Scientist: The target is the transcriptional antiterminator Rof from Pseudomonadota: MIAGGAYQPIACAQHERLEFAVLRRIPLWLHYLAEDGQEHEASVMPLDVQTRQSGEWLVMRYADGSTGELRLDHLQYFEERPSAGGSDKI

The starting nanobody, numbered sequentially along its chain, is: QVQLQESGGGLVQAGGSLRLSCAASGSISSIKVMGWYRQAPGKEREFVAAIARSGITEYADSVKGRFTISRDNAKNTVYLQMNSLKPEDTAVYYCAVLTTGSYDPLYWGQGTQVTVSS

A model of the two together, with the target as the first chain:
């Protein structure tokens, strides 16, 4: 019954963590469930967090320079992976 | 479409205080996160502090307990209260904002100089 067929908003604190990561330019390690039912992992640079009619989305850049989007209720786990020294640089 | 204007920099003795301001203007609907970066001579630009629309804050370890970030959402303005300043805080301080609805949502100011003398 409570299994996720429909979009479920993530906690506000997690949404804000992602927004901070965008401004701080902190890479993320993601673990998410794809539409094929398989778990995937990726290292990404977060570019934006957007609220759309279809839900909440992370816009991101992969290591190869391509961009992608992930609906946040498919994101199972993420971790900030800052560079050595603890400061983000531009 | 978004313009950022920093102010409040200057020369201050070690142990002193300064308050920086950054006002955002232009075509903005709302601002998700506002923050500050700094760049000292010969170093890369580094994160200082950020504040979300909700008021939740994050700080670099080097400034925790000395700097306080705040924002006025009605004025789209972010502030950085800098207390107990050290010579190593000397840098150009840059405002940064993450806006809503923009294809390129991250904007930067032109910077304000802070110089802390011993």
């Amino acid at each position: 019954m409570i299994a996720g067929g429909a979009y479920q908003p993530i906690a506000c604190a997690q949404h804000e963590r992602l927004e901070f990561a965008v401004l701080r330019r902190i890479p993320l390690w993601l673990h998410y469930l794809a539409e094929d039912g398989q778990e995937h992992e990726a290292s990404v640079m977060p570019l934006d967090v957007q609220t759309r009619q279809s839900g909440e989305w992370l816009v991101m850049r992969y290591a190869d320079g391509s961009t992608g989007e992930l609906r946040l209720d498919h994101l199972q786990y993420f971790e900030e992976r800052p560079s050595a020294g603890g400061s983000d640089k531009i | 479409q978004v313009q950022l204007q920093e102010s409040g920099g200057g020369l201050v003795q070690a142990g002193g205080s300064l308050r920086l301001s950054c006002a955002a203007s232009g075509s903005i609907s709302s601002i998700k996160v506002m923050g500050w970066y700094r760049q000292a001579p010969g170093k890369e630009r580094e994160f200082v502090a950020a504040i979300a629309r909700s008021g939740i804050t994050e700080y670099a370890d080097s400034v925790k307990g000395r700097f306080t970030i705040s924002r006025d959402n009605a004025k789209n303005t972010v502030y950085l209260q800098m207390n107990s300043l050290k010579p190593e805080d000397t840098a150009v301080y840059y405002c940064a904002v993450l806006t809503t609805g923009s294809y390129d949502p991250l904007y930067w100011g032109q910077g304000t100089q802070v110089t802390v003398s011993s």

Colleague: Every structure and binding effect here is a prediction model's presumably sensible guess, not a measurement.

Scientist: What do the nanobody mutations I51L, A52I, S102R and L106D do?

Colleague: They are predicted to diminish binding sharply, leaving no reliable pose. Originally, A52 in CDR2 rests on Rof's E16 and F20, and L106 in CDR3 on its L23. Putting a charge against that leucine could be costly, but any of the mutations may contribute.

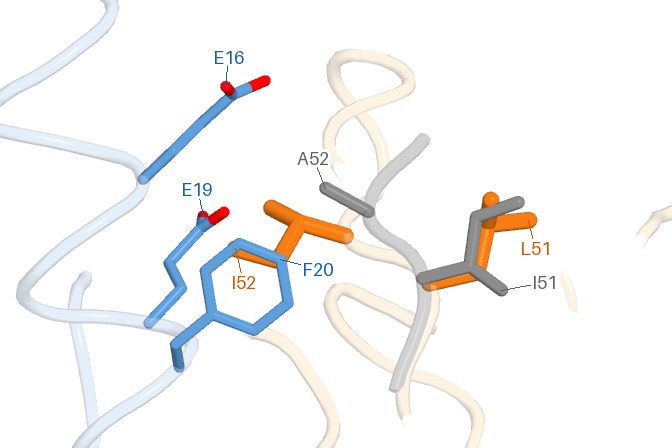
A52I and I51L overlaid on the earlier pose near E16, E19 and F20, with old side chains gray, new ones orange and target residues blue. These views use one predicted model apiece and draw its polar contacts as dashes; the description keeps to bonds found in a majority of the models.

Scientist: And I56T with T57A, in CDR2?

Colleague: The pair comes out ahead in the prediction and becomes the template. I56 only grazes Rof's helix, whereas T56 hydrogen-bonds to its E16 and lies against F20. Threonine's hydroxyl and methyl seem suited to neighboring acidic and aromatic residues. A57 makes no lasting contact.

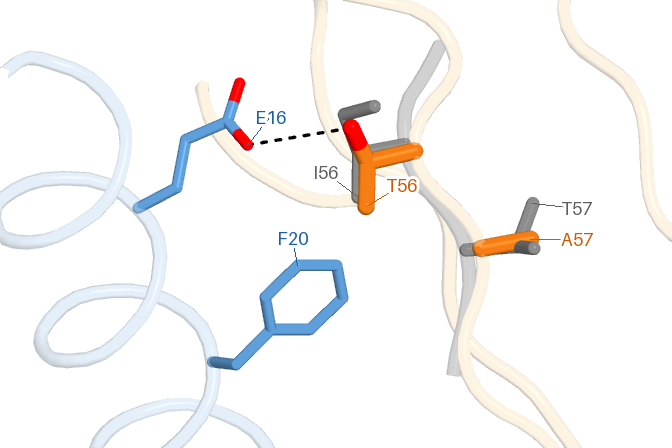
I56T and T57A beside target E16 and F20.

Scientist: How about V33Y and T56R?

Colleague: Predicted affinity decreases steeply, and no convincing pose emerges. The template's V33, in CDR1, nestles among Rof's E19, F20 and L23, where tyrosine may not fit. Arginine also removes the hydroxyl at 56.

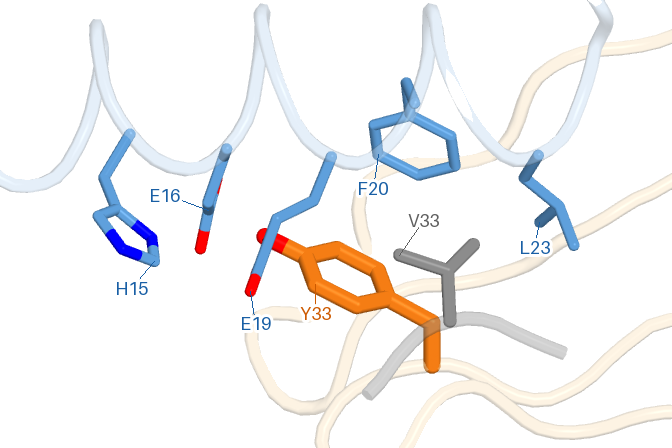
V33Y among target H15, E16, E19, F20 and L23.

Scientist: What happens with G35R and L106R?

Colleague: The modelled interface deteriorates badly, with no dependable placement. In the template, G35 skims Rof's L23 and L106 leans on it, so both mutations would bring long, charged side chains to a hydrophobic spot.

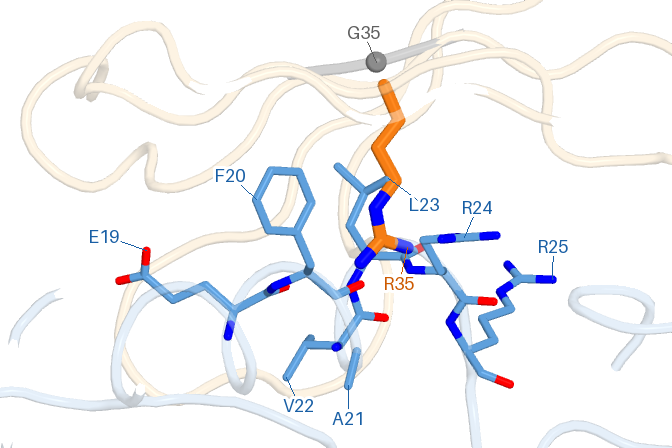
G35R overlaid on the earlier pose, near target residues E19 through R25.

Scientist: Next are G35I, E58D, L98F and L106F.

Colleague: These fall far behind in the prediction, again without a trustworthy pose. The added bulk may crowd Rof's E19, V22 and L23, while the shorter aspartate might miss the salt bridge E58 makes with Rof's R24.

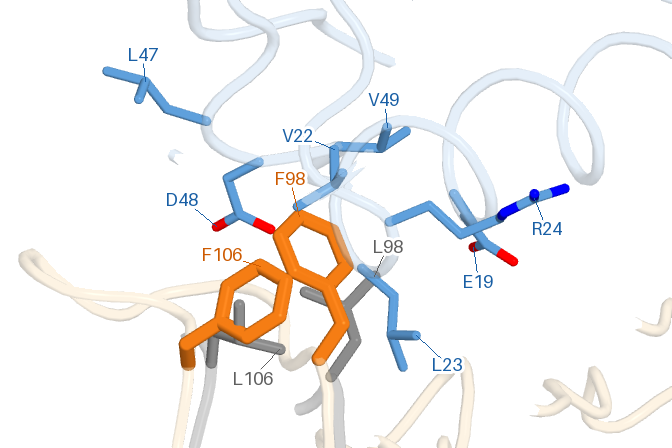
L98F and L106F overlaid on the earlier pose near target E19, V22 and L23.

Scientist: What about K32G and A52P?

Colleague: Predicted affinity hardly changes, so the template stays. Glycine gives up K32's salt bridge to Rof's D48 and hydrogen bond to the V49 backbone, while proline still covers E16 and F20. New backbone bonds from V33 and R45 to Rof may compensate.

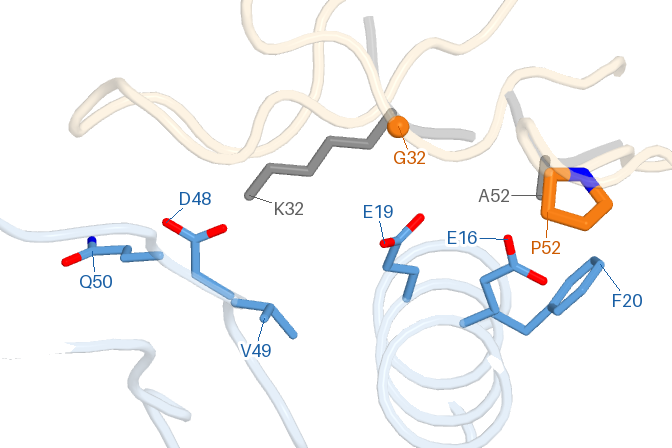
A52P and K32G with target E16, E19, F20, D48 and V49.

Scientist: And G35S with I51F?

Colleague: They are predicted to diminish binding greatly. S35 now presses on Rof's L23, and F51 loses I51's faint touch on F20. The nanobody also loses V33's contact with E19 and Y37's bond to the R24 backbone. Perhaps even serine crowds position 35, though F51 could be responsible.

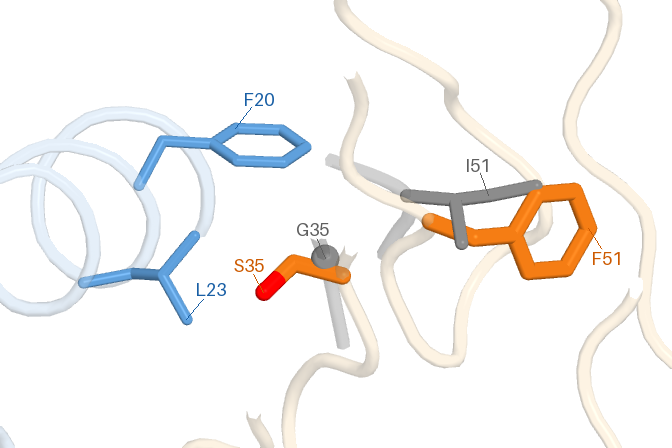
G35S and I51F near target F20 and L23.

Scientist: How do E58Q and L106I fare?

Colleague: The modelled interface improves, and both enter the template. Q58 stays against Rof's F20 and trades the R24 salt bridge for a hydrogen bond, so a charge seems unnecessary there. I106 remains hydrophobic and touches Rof's V22 as well as L23. The framework also gains backbone bonds to Rof's D88 and I90.

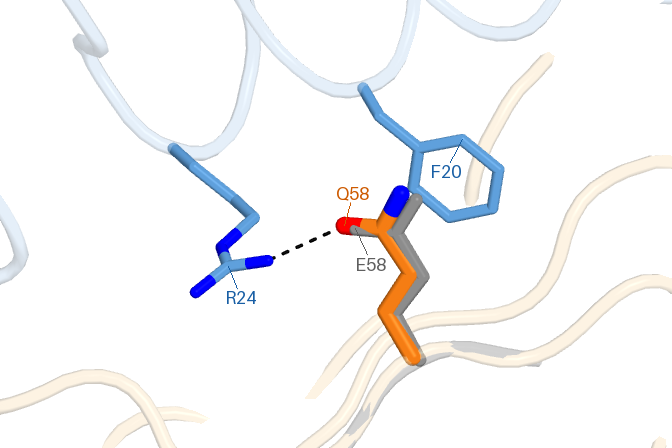
E58Q beside target F20 and R24.

Scientist: What do I28T, A52T, L98Y and T100S give?

Colleague: Predicted affinity increases, making this the template. Y98 keeps leucine's contacts with Rof's E19 and V22, adds L23, and hydrogen-bonds to D48 and the V49 backbone. Its ring and hydroxyl suit a site spanning hydrophobic helix and polar strand. S100 bonds to those same strand residues, where T100 had no stable contact. T52 adds a bond to Rof's E16, and position 28 stays out of contact. The gain can't be assigned to one mutation.

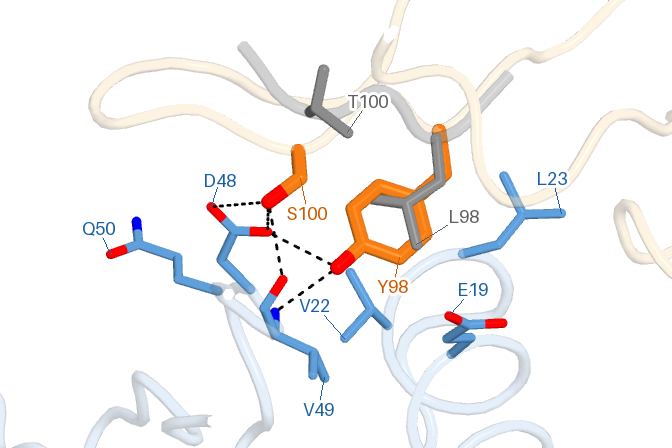
L98Y and T100S with target E19, V22, L23, D48 and V49.

Scientist: Now S54Y and S100L?

Colleague: They come out level in the prediction, so neither is kept. Y54 rests against Rof's E16 instead of hydrogen-bonding, and L100 loses the bonds to D48 and V49. The nanobody's K32 takes over those partners while its R53 pairs with Rof's E19, possibly offsetting the losses.

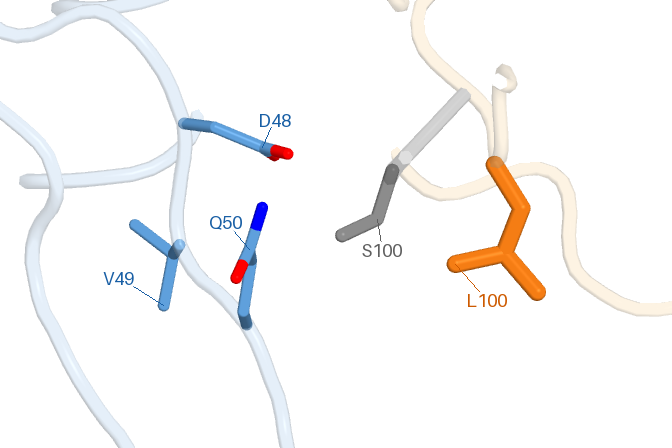
S100L near target D48, V49 and Q50.

Scientist: What about T56A and A96Y?

Colleague: This pair comes out behind. A56 loses the bond to Rof's E16 and scarcely reaches F20. Y96 extends much further than alanine, contacting Rof's L23 and I90, but its bond to the L23 backbone merely replaces one from the nanobody's Y37.

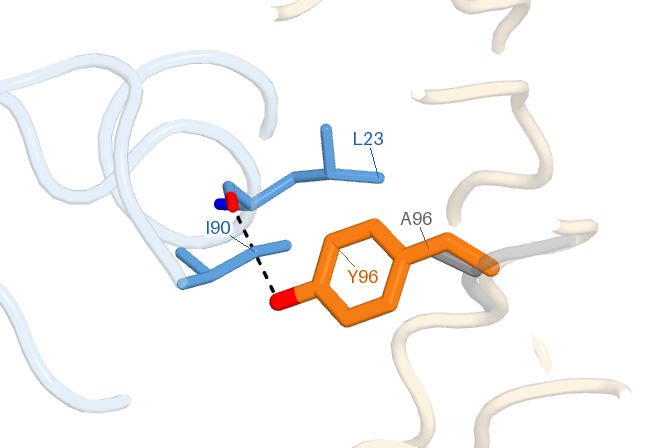
A96Y beside target L23 and I90.

Scientist: And K32P, V97L, Y98W and I106T?

Colleague: Predicted affinity decreases markedly, and the nanobody shifts position. Lacking tyrosine's hydroxyl, W98 loses the bonds to Rof's strand and retains only L23. P32 gives up the salt bridge K32 now makes with Rof's E19, T106 leaves L23, and L97 makes no steady contact.

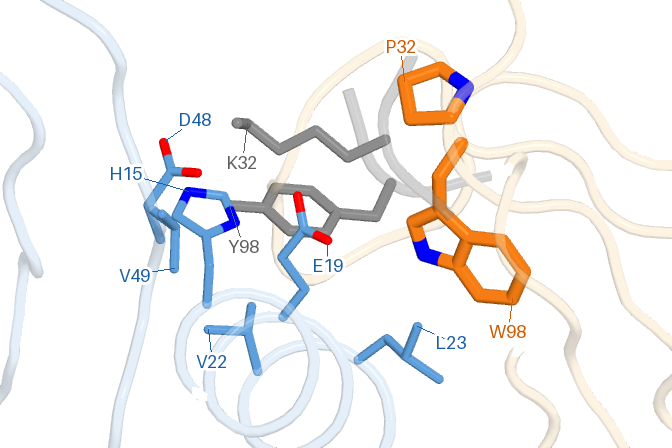
Y98W and K32P near target E19, V22, L23, D48 and V49.

Scientist: How does I51S with T56F do?

Colleague: Predicted binding is essentially unchanged, and the template stands. S51, like isoleucine, just brushes Rof's F20. F56 lies against E16 and F20, although both 56 and 52 lose their hydrogen bonds to E16. The ring's broader contact may make up for them.

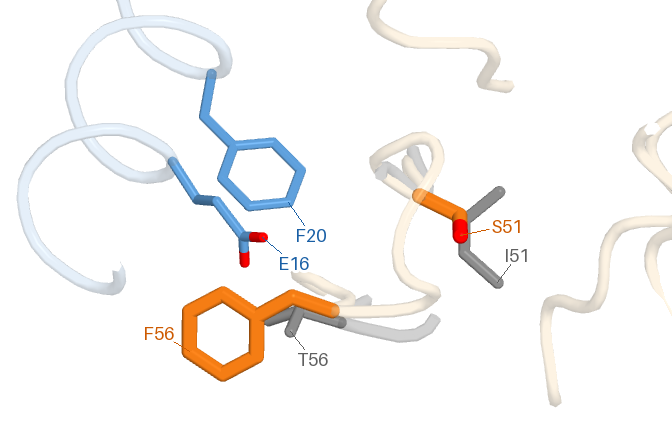
T56F and I51S beside target E16 and F20.

Scientist: What follows from T52A, T56I, A57T and Q58E?

Colleague: The modelled interface deteriorates with these reversions to starting residues. Positions 52 and 56 stop hydrogen-bonding to Rof's E16, and I56 hardly reaches F20, with no ring to compensate. T57 only skims F20, and E58's restored salt bridge to R24 apparently isn't enough.

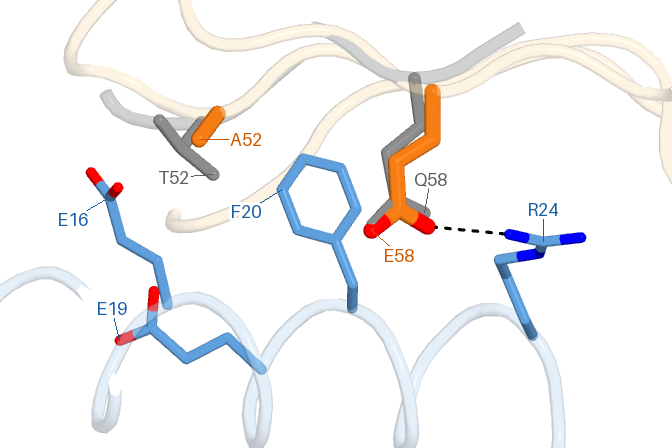
T52A and Q58E with target E16, E19, F20 and R24.

Scientist: What about Y98K and S102N?

Colleague: They come out far behind, although K98 forms a salt bridge with Rof's D48 and N102 bonds to its Q50. Lysine loses tyrosine's contacts with E19 and V49, and the nanobody's S100 loses its strand bonds. Charge pairing seems a poor substitute for the ring and hydroxyl.

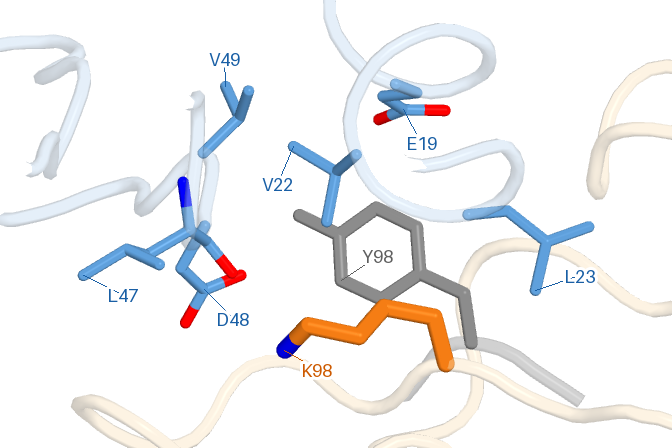
Y98K among target E19, V22, L23, L47, D48 and V49.

Scientist: And S100K, G101R, S102D and I106S?

Colleague: The set is predicted to diminish binding severely. K100 loses serine's strand bonds, R101 keeps glycine's backbone bond to Rof's D48, and D102 makes no lasting contact. Since position 100 tolerates leucine alongside S54Y, its lost bonds seem an insufficient explanation. S106's near withdrawal from Rof's L23 may matter more.

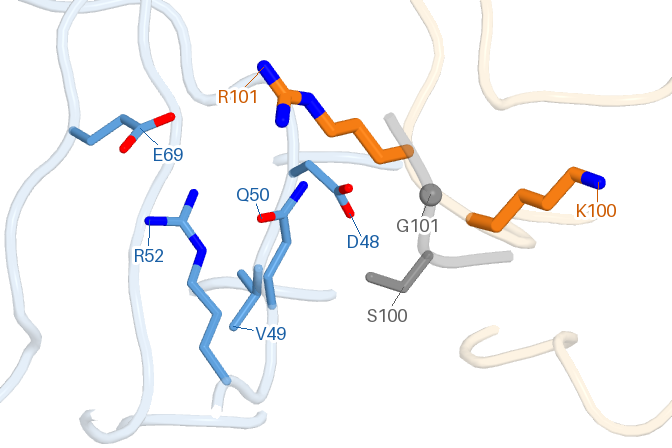
G101R and S100K near target D48, V49 and Q50.

Scientist: How about A50L and I106T?

Colleague: Predicted affinity drops heavily, with no credible pose. The template's A50 sits against Rof's F20, perhaps leaving no room for leucine, and threonine offers L23 less hydrophobic surface than isoleucine.

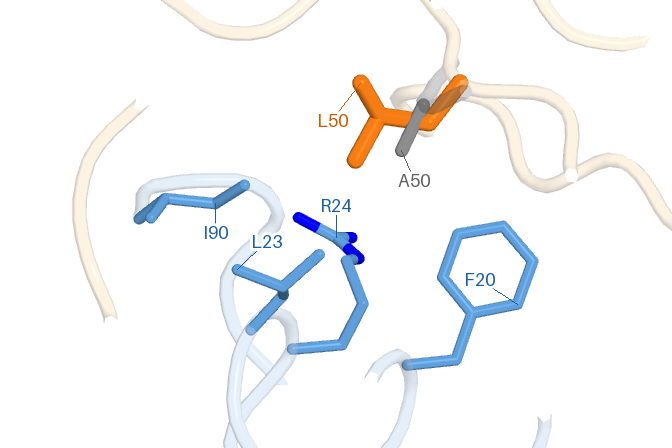
A50L near target F20, L23, R24 and I90.

Scientist: And S100T with S102N?

Colleague: The modelled interface holds steady, so the template remains. T100's hydroxyl preserves the bonds to Rof's D48 and V49, and N102 adds a backbone bond to D48. That S102N is tolerated here points to Y98K as the likely cause of their earlier joint decline.

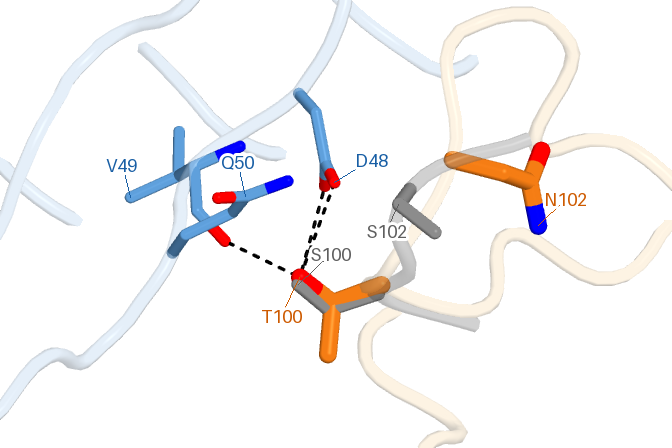
S100T and S102N beside target D48, V49 and Q50.

Scientist: Which design is best overall?

Colleague: The template carrying I28T, A52T, I56T, T57A, E58Q, L98Y, T100S and L106I. It is far ahead of the start in the prediction, with a confidently modelled interface: QVQLQESGGGLVQAGGSLRLSCAASGSTSSIKVMGWYRQAPGKEREFVAAITRSGTAQYADSVKGRFTISRDNAKNTVYLQMNSLKPEDTAVYYCAVYTSGSYDPIYWGQGTQVTVSS

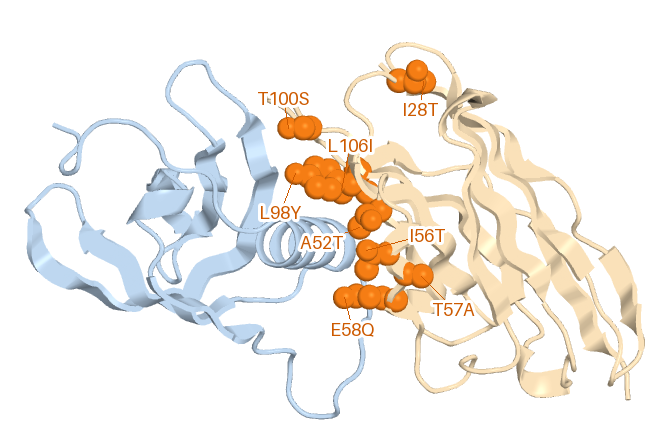
The final complex, with Rof pale blue, the nanobody pale orange and side chains that differ from the start as orange spheres.

Scientist: So what does Rof want from a binder?

Colleague: The predictions favor compact hydrophobic residues against its helix around F20 and L23, supplied by the nanobody's V33, A50 and I106, with glycine left at 35. Around that patch they favor neutral hydrogen-bonding groups: hydroxyls at 52, 54 and 56 for Rof's E16, and glutamine at 58 for R24. Tyrosine at 98 links the helix to Rof's D48 and V49, supported by serine or threonine at 100, while framework Y37 and F47 hold L23 and R24. Positions 54, 56 and 100 allow some alternatives.

The predictions argue against enlarging 33, 35 or 50, putting polar or charged residues at 106, or replacing Y98 with tryptophan or lysine. These mutations all come in combinations, so their individual effects remain inferences.